Scientist: This site on the bacterial ribosome-associated translation inhibitor RaiA mixes hydrophobic side chains with charges and exposed backbone along its loops and strands. A binder has to cover the greasy parts without leaving polar groups stripped of water and unpaired. We start from a helical minibinder.

The target sequence is: MEVLIEGKDFIITDDVRNHINEKLSKLSFAEDKVTKIHFFISTTPISTTLCEIDVFVDHTKVFAQHEHNDWKIAITDAINKAHDLIIKERKKKKTSKLREARKKRQ

The starting binder is: MSEEELEELKREMEEIYRNMREKGEFDRDKFLRTFLRMIKDLPEEDKAQQILNLKLRLKRVEEELPPRVRRELREFRKEFFGQ

The two are predicted to dock like this:
Amino acid sequence: MEVLIEGKDFIITDDVRNHINEKLSKLSFAEDKVTKIHFFISTTPISTTLCEIDVFVDHTKVFAQHEHNDWKIAITDAINKAHDLIIKERKKKKTSKLREARKKRQ
Amino acid sequence: MSEEELEELKREMEEIYRNMREKGEFDRDKFLRTFLRMIKDLPEEDKAQQILNLKLRLKRVEEELPPRVRRELREFRKEFFGQ
């Protein structure tokens, strides 16, 4: 799994990298076949932190974001939102397979 | 900090930046108070990150502002960041 972290008006310090790595390690992105995660972290015009995340899963992309005055919260909540979306996408594929199986039995 | 307080601070910042761009006015005392309120409850290392980020943001926006505001913003940066 490849992780890319970019900043705009936001310096990507070791503390930022460590926070991201800690939060990613607690979630099972590898079990969800995630190939790449791109972080785009910026200071907004109103001086809050915006964390934008592109997560690449197989042949699809999931996008999540969160804005907060606390950069740690902006990153953590964006990661949790991305993970929730990946879980939802996996559940949709499982439901579609069940519908196709029922249709064949009929 | 409550979601209501954060939204209030965001509106105050938007007004300050709007006044800089449209009226050529920089209320530095209100700007500083608003920014300090936005970071007041953060750990010191997190405050340091936000201060560094503010410095970068102000350098970027300075070139987009009227000449009078640019001078005021440079003076604010020198005083607040110790340069």

Colleague: The structures and outcomes here are all model predictions, untested by experiment. Each trial mutates the template, meaning the best binder so far, and is compared with it.

Scientist: The first trial is Q49E, in the binder's third helix. Q49 rests against target F10 and W71, and hydrogen-bonds to T13 and the backbone of I11. Is the mutation beneficial, detrimental or neutral?

Colleague: It is predicted to be detrimental, so the template keeps Q49. The variant cannot be placed reliably on the target. Glutamate has nearly the same shape but lacks the amide's hydrogen-bond donor, and burying its charge beside aromatic rings is probably costly.

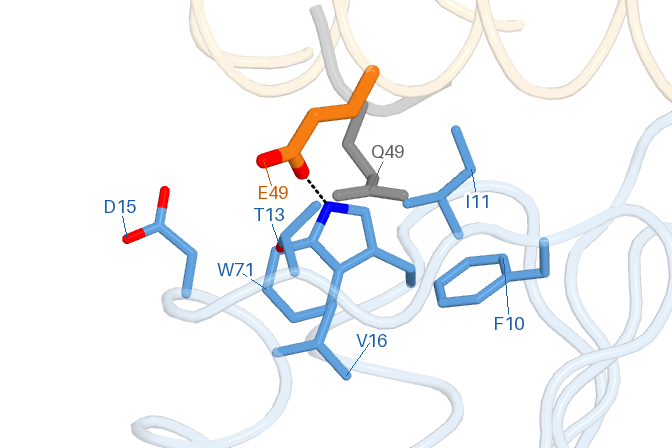
Binder mutation Q49E near target F10, I11, T13 and W71, with the old side chain gray, the new one orange and target residues blue. Each close-up shows one of several predicted models, with close polar atoms joined by dashes; the description keeps to bonds found in a majority of the models.

Scientist: Take L6F with L52E. L6, in the first helix, touches target N69, and L52, in the third, touches target I11. Would this variant outcompete the template?

Colleague: Plausibly not; they look evenly matched in the predictions, and neither mutation is kept. F6 extends its reach to target T48 and H68, while E52 only grazes I11 and binder Q49 loses its bond to target T13. Gains and losses may cancel, or both may be unimportant.

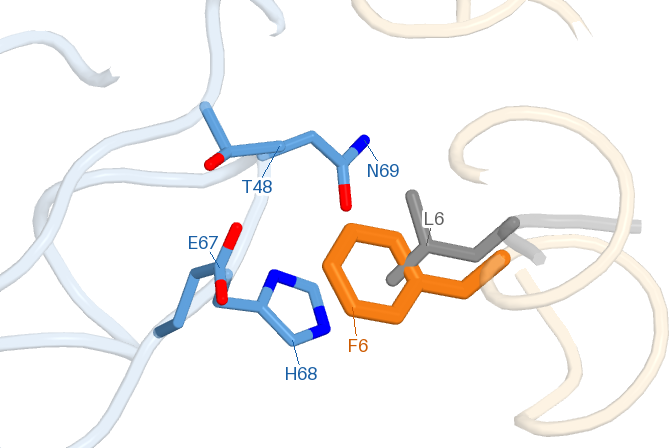
Binder mutation L6F beside target T48, E67, H68 and N69.

Scientist: Next come L42M and R57M. L42, in a binder loop, lies against target D70. R57, in the third helix, contacts target T43 and P45 and forms a salt bridge with D9. Does the variant bind more tightly than the template?

Colleague: Yes, far more tightly by prediction, and it becomes the template. M42 touches target N69 as well as D70. M57 gives up the salt bridge but lies along target D9, T43, T44 and P45. A flexible, uncharged chain may suit that threonine and proline surface, though the gain cannot be assigned to either mutation alone.

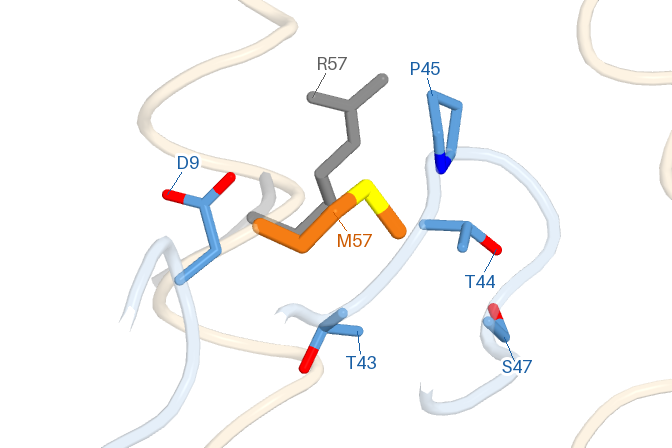
Binder mutation R57M with target D9, T43, T44 and P45.

Scientist: Binder K10 leans on target I46 and T48, and M42 on target N69 and D70. Is K10A with M42Q expected to increase affinity?

Colleague: No; little change is expected, so the template stands. A10 has no lasting contact. Q42 hydrogen-bonds to the target's N69 backbone, while binder M38 and Q50 lose bonds to target N69 and T49, respectively. The lysine seems dispensable, unless the glutamine compensates for it.

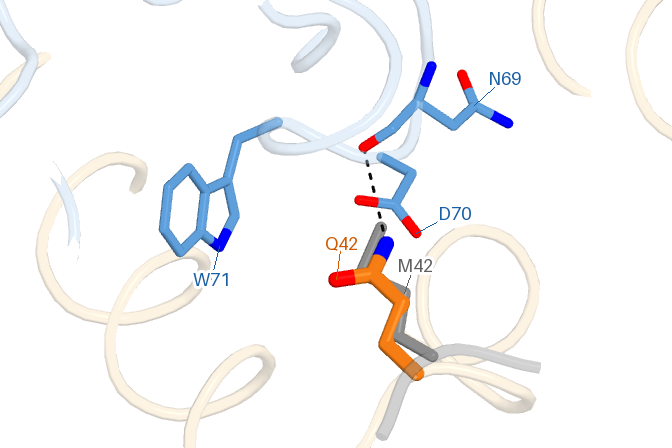
Binder mutation M42Q near target N69, D70 and W71.

Scientist: Now M42S with Q50N. M42 touches target N69 and D70, while Q50, in the third helix, hydrogen-bonds to target T49 and the backbone of S47 and N69. Which label fits this pair?

Colleague: Detrimental, the predictions say, and it is dropped. S42 hardly reaches target D70, and N50 only brushes N69 and W71. Shortening both side chains may leave this patch loosely filled, but their separate effects are unknown.

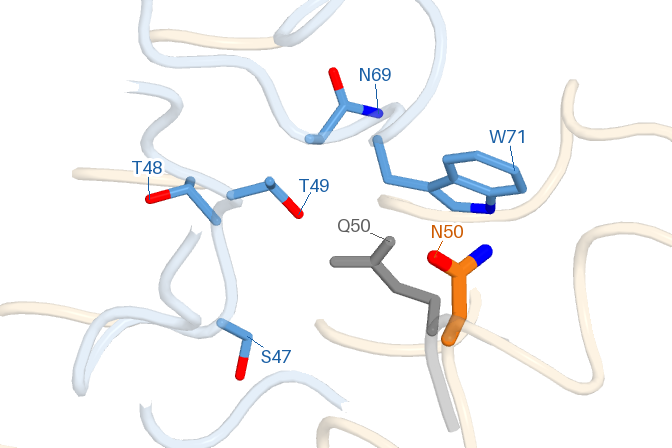
Binder mutation Q50N among target S47, T49, N69 and W71.

Scientist: E14, in the binder's first helix, sits against target I46. Would E14R outcompete the template?

Colleague: Plausibly not; the two are modelled as about equal, and E14 stays. Arginine touches the same isoleucine. Tolerating a charge reversal suggests that this contact uses the side chain's carbon stem more than its tip.

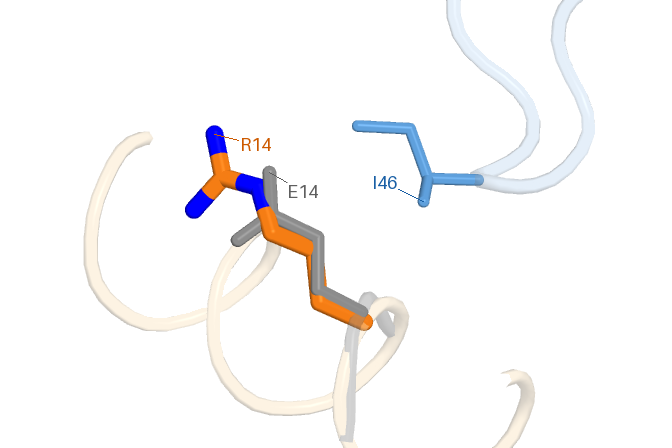
Binder mutation E14R next to target I46.

Scientist: Consider D46N with L56M, both in the third helix. D46 contacts target W71, with a backbone hydrogen bond, and forms a salt bridge with K72, but sits near the negative D70. L56 covers target D9 and I11. Is binding tighter?

Colleague: No, it is predicted to be about as tight, so the template is unchanged. N46 hydrogen-bonds to target D70 and K72 and keeps the bond to W71, while M56 covers what leucine does. Relief from repulsion may offset the lost salt bridge.

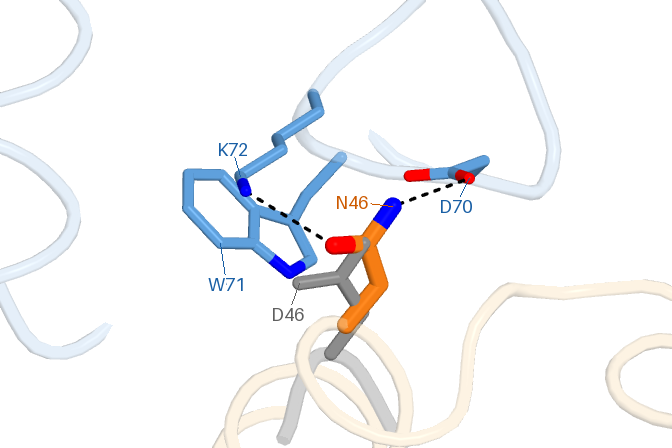
Binder mutation D46N with target D70, W71 and K72.

Scientist: What about D46W with M57I? D46 sits against target W71 and K72, and M57 against target D9 and the stretch from T43 to P45. Should affinity rise?

Colleague: No; a large decrease is expected, and both are discarded. No dependable bound arrangement emerges, so there are no new contacts to read. A bulky indole could crowd the interface, the branched isoleucine could fit poorly, or both.

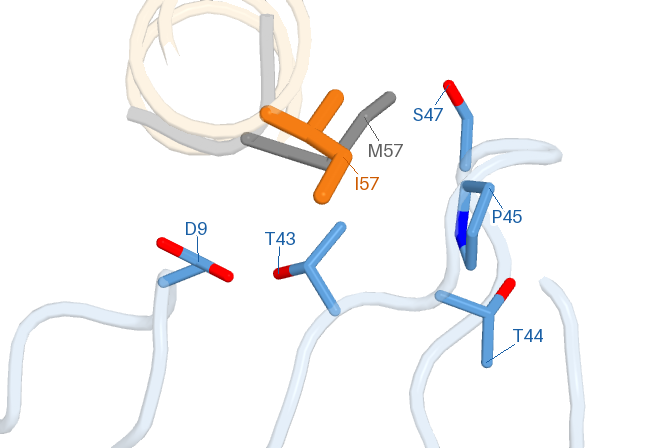
Binder mutation M57I near target D9, T43, T44 and P45.

Scientist: N53, midway along the binder's third helix, touches target F10 and T43 and hydrogen-bonds to the I11 backbone. How would you label N53W?

Colleague: Strongly detrimental in the predictions, so N53 stays. The variant's position on the target is uncertain. Tryptophan is probably too large for a spot where a compact amide meets the target's main chain.

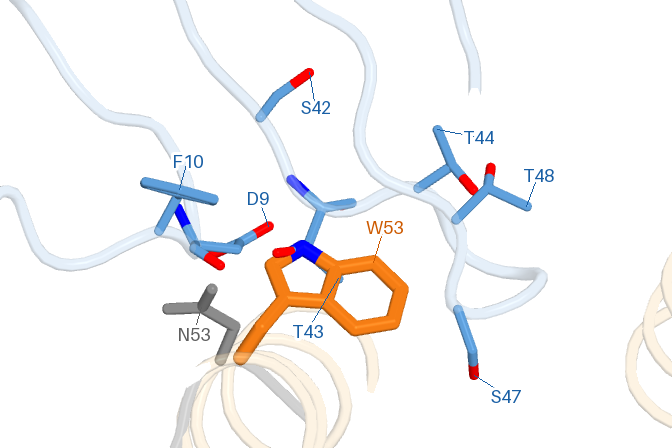
Binder mutation N53W, laid onto the earlier design's pose, near target D9, F10, T43 and S47.

Scientist: Then M13R with Q50I. M13, in the first helix, touches target I46, and Q50 bonds to target S47, T49 and N69. Would this variant win against the template?

Colleague: No, on the predictions it would plausibly lose, and it is set aside. R13 adds hydrogen bonds to target S47 and the I46 backbone, while I50 simply rests on W71. A branched hydrophobe may sit badly among polar groups, or the arginine may cost more to desolvate than its bonds repay.

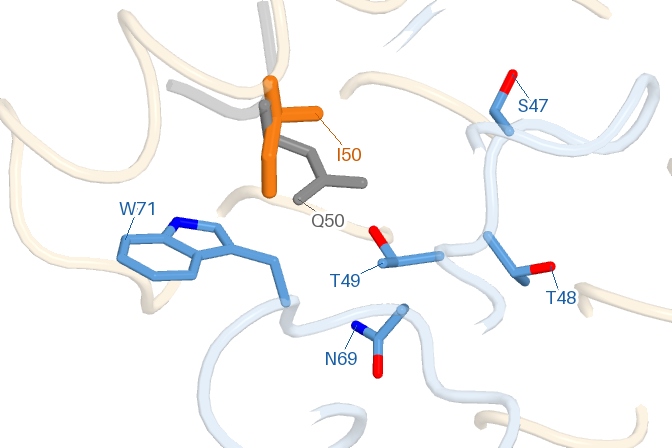
Binder mutation Q50I among target S47, T49, N69 and W71.

Scientist: N53Y comes with L54F. N53 meets target F10, T43 and the I11 backbone, and its neighbour L54 just skims target S47. Does this variant hold on more tightly?

Colleague: No, far less tightly as modelled, so the template stands. Y53 keeps the backbone bond to target I11, and F54 settles against S47. However, binder D46, Q49 and Q50 lose hydrogen bonds to target W71, T13 and N69, respectively. The added bulk plausibly shifts the helix out of its seat.

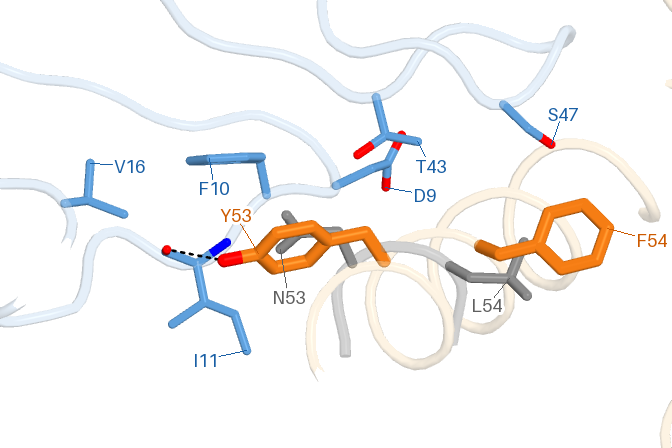
Binder mutations N53Y and L54F with target F10, I11, T43 and S47.

Scientist: Binder M13 touches target I46, and M42 touches target N69 and D70. Is M13I with M42N expected to raise affinity?

Colleague: No; a decrease is expected, and both methionines stay. I13 still meets target I46, and N42 bonds to the N69 backbone. Elsewhere, binder K10 loses contact with target T48, and binder D46 no longer rests on target W71. That suggests a less favorable seating, which either mutation could cause.

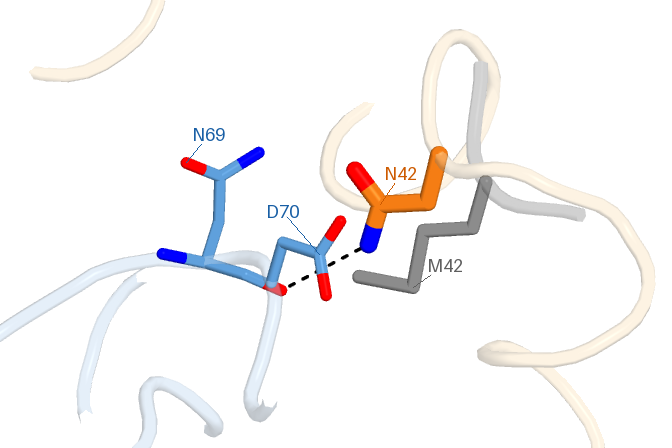
Binder mutation M42N beside target N69 and D70.

Scientist: Binder L52 lies against target I11. Is L52A beneficial, detrimental or neutral?

Colleague: Beneficial, by prediction, and it joins the template. A52 scarcely touches target I11, while binder Q50 gains a bond to the target's W71 backbone and binder N53 loses contact with target T43. The contacts don't clearly explain the gain. A small, helix-favoring residue may let the helix settle better.

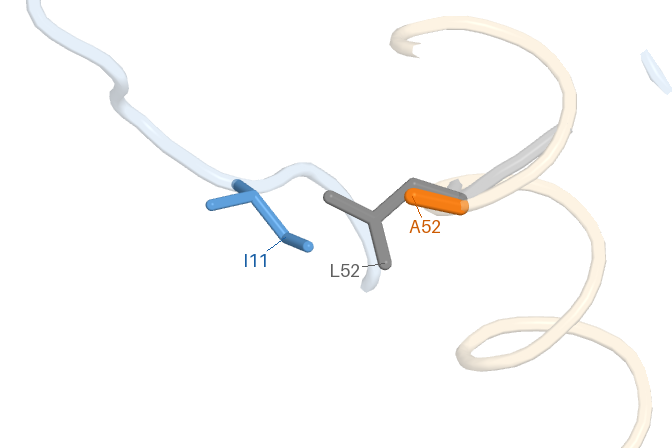
Binder mutation L52A next to target I11.

Scientist: Binder Q50 now hydrogen-bonds to target T49 and the backbone of N69 and W71. Would Q50A outcompete this template?

Colleague: Plausibly not; they are computed to be evenly matched, and Q50 stays. Alanine loses those bonds and only brushes target W71. The glutamine's bonds may therefore do little more than repay the cost of leaving water, so their loss alone is a weak explanation for the earlier pairs containing Q50N and Q50I.

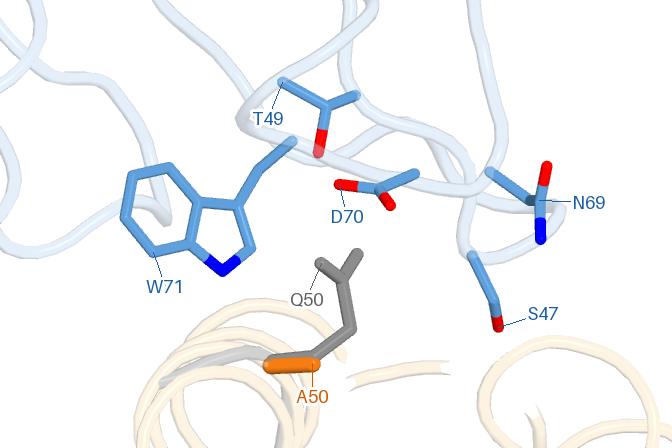
Binder mutation Q50A near target T49, N69 and W71.

Scientist: Binder L6 touches target H68 and N69, and L56 touches target D9. Do L6M and L56M together tighten binding?

Colleague: No, predicted binding is about the same, and neither is kept. M6 has the same partners, while M56 also reaches target F10 and I11. Both positions seem to accept either hydrophobic chain, with no evident reward for the extra reach.

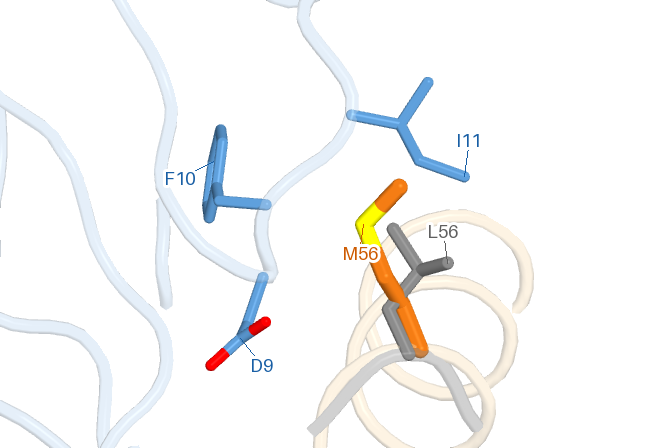
Binder mutation L56M with target D9, F10 and I11.

Scientist: Take Q50K with V61I. Q50 bonds to target T49, N69 and W71, and V61, further along the third helix, grazes target P45. Is higher affinity expected?

Colleague: Yes, an increase is expected, and both enter the template. K50 hydrogen-bonds to the backbone of target S47 and N69 and to the N69 side chain, while I61 makes no persistent target contact. Lysine's long reach and donor tip may suit those oxygens, but I61 could help within the binder, so the credit stays with the pair.

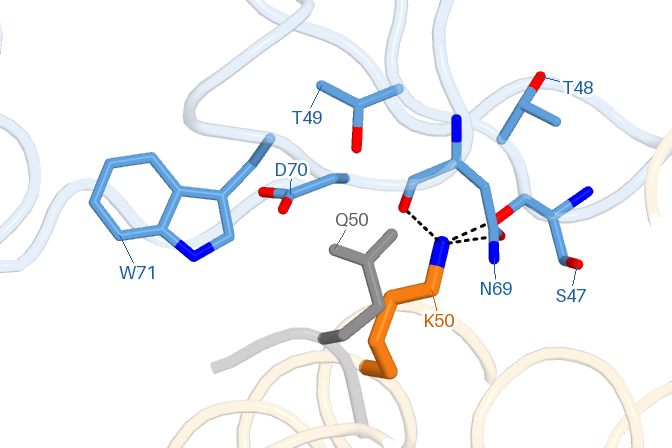
Binder mutation Q50K among target S47, T49, N69 and W71.

Scientist: Which design comes out best overall?

Colleague: That one, carrying L42M, Q50K, L52A, R57M and V61I. It is predicted to bind far better than the start, with a confidently modelled interface.

Its sequence is: MSEEELEELKREMEEIYRNMREKGEFDRDKFLRTFLRMIKDMPEEDKAQKIANLKLMLKRIEEELPPRVRRELREFRKEFFGQ

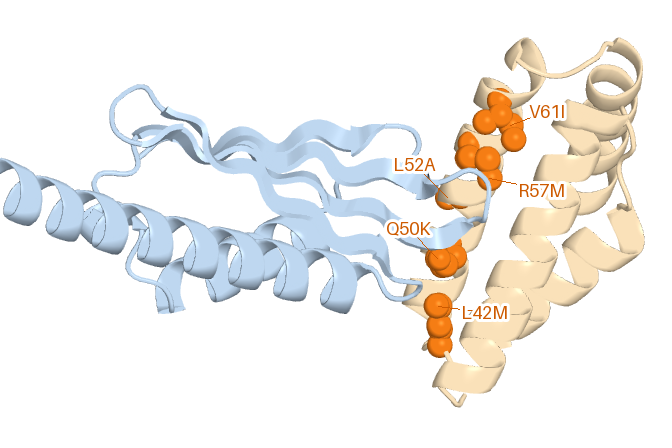
The final complex, with the target pale blue, the binder pale orange and side chains that differ from the start as orange spheres.

Scientist: So what does this target want from a binder?

Colleague: The predictions favor an interface carried by the third helix, with neutral amides at binder positions 49 and 53 bonding to the target's I11 backbone, and a small alanine at 52. They favor methionine at 57, along target T43 to P45, together with methionine at 42, against target N69. They also favor lysine at 50, reaching the backbone of target S47 and N69, in company with I61.

Around that core, the binder's first helix covers target P45 and I46, and binder R60 pairs with target D9. Binder positions 6, 10, 14 and 56 appear tolerant of the substitutions tried. The predictions disfavor glutamate at 49 and tryptophan at 53. From paired mutations, they also warn against aromatic rings at 53 and 54, D46W with M57I, shortening 42 and 50 together, and M13R with Q50I or M13I with M42N.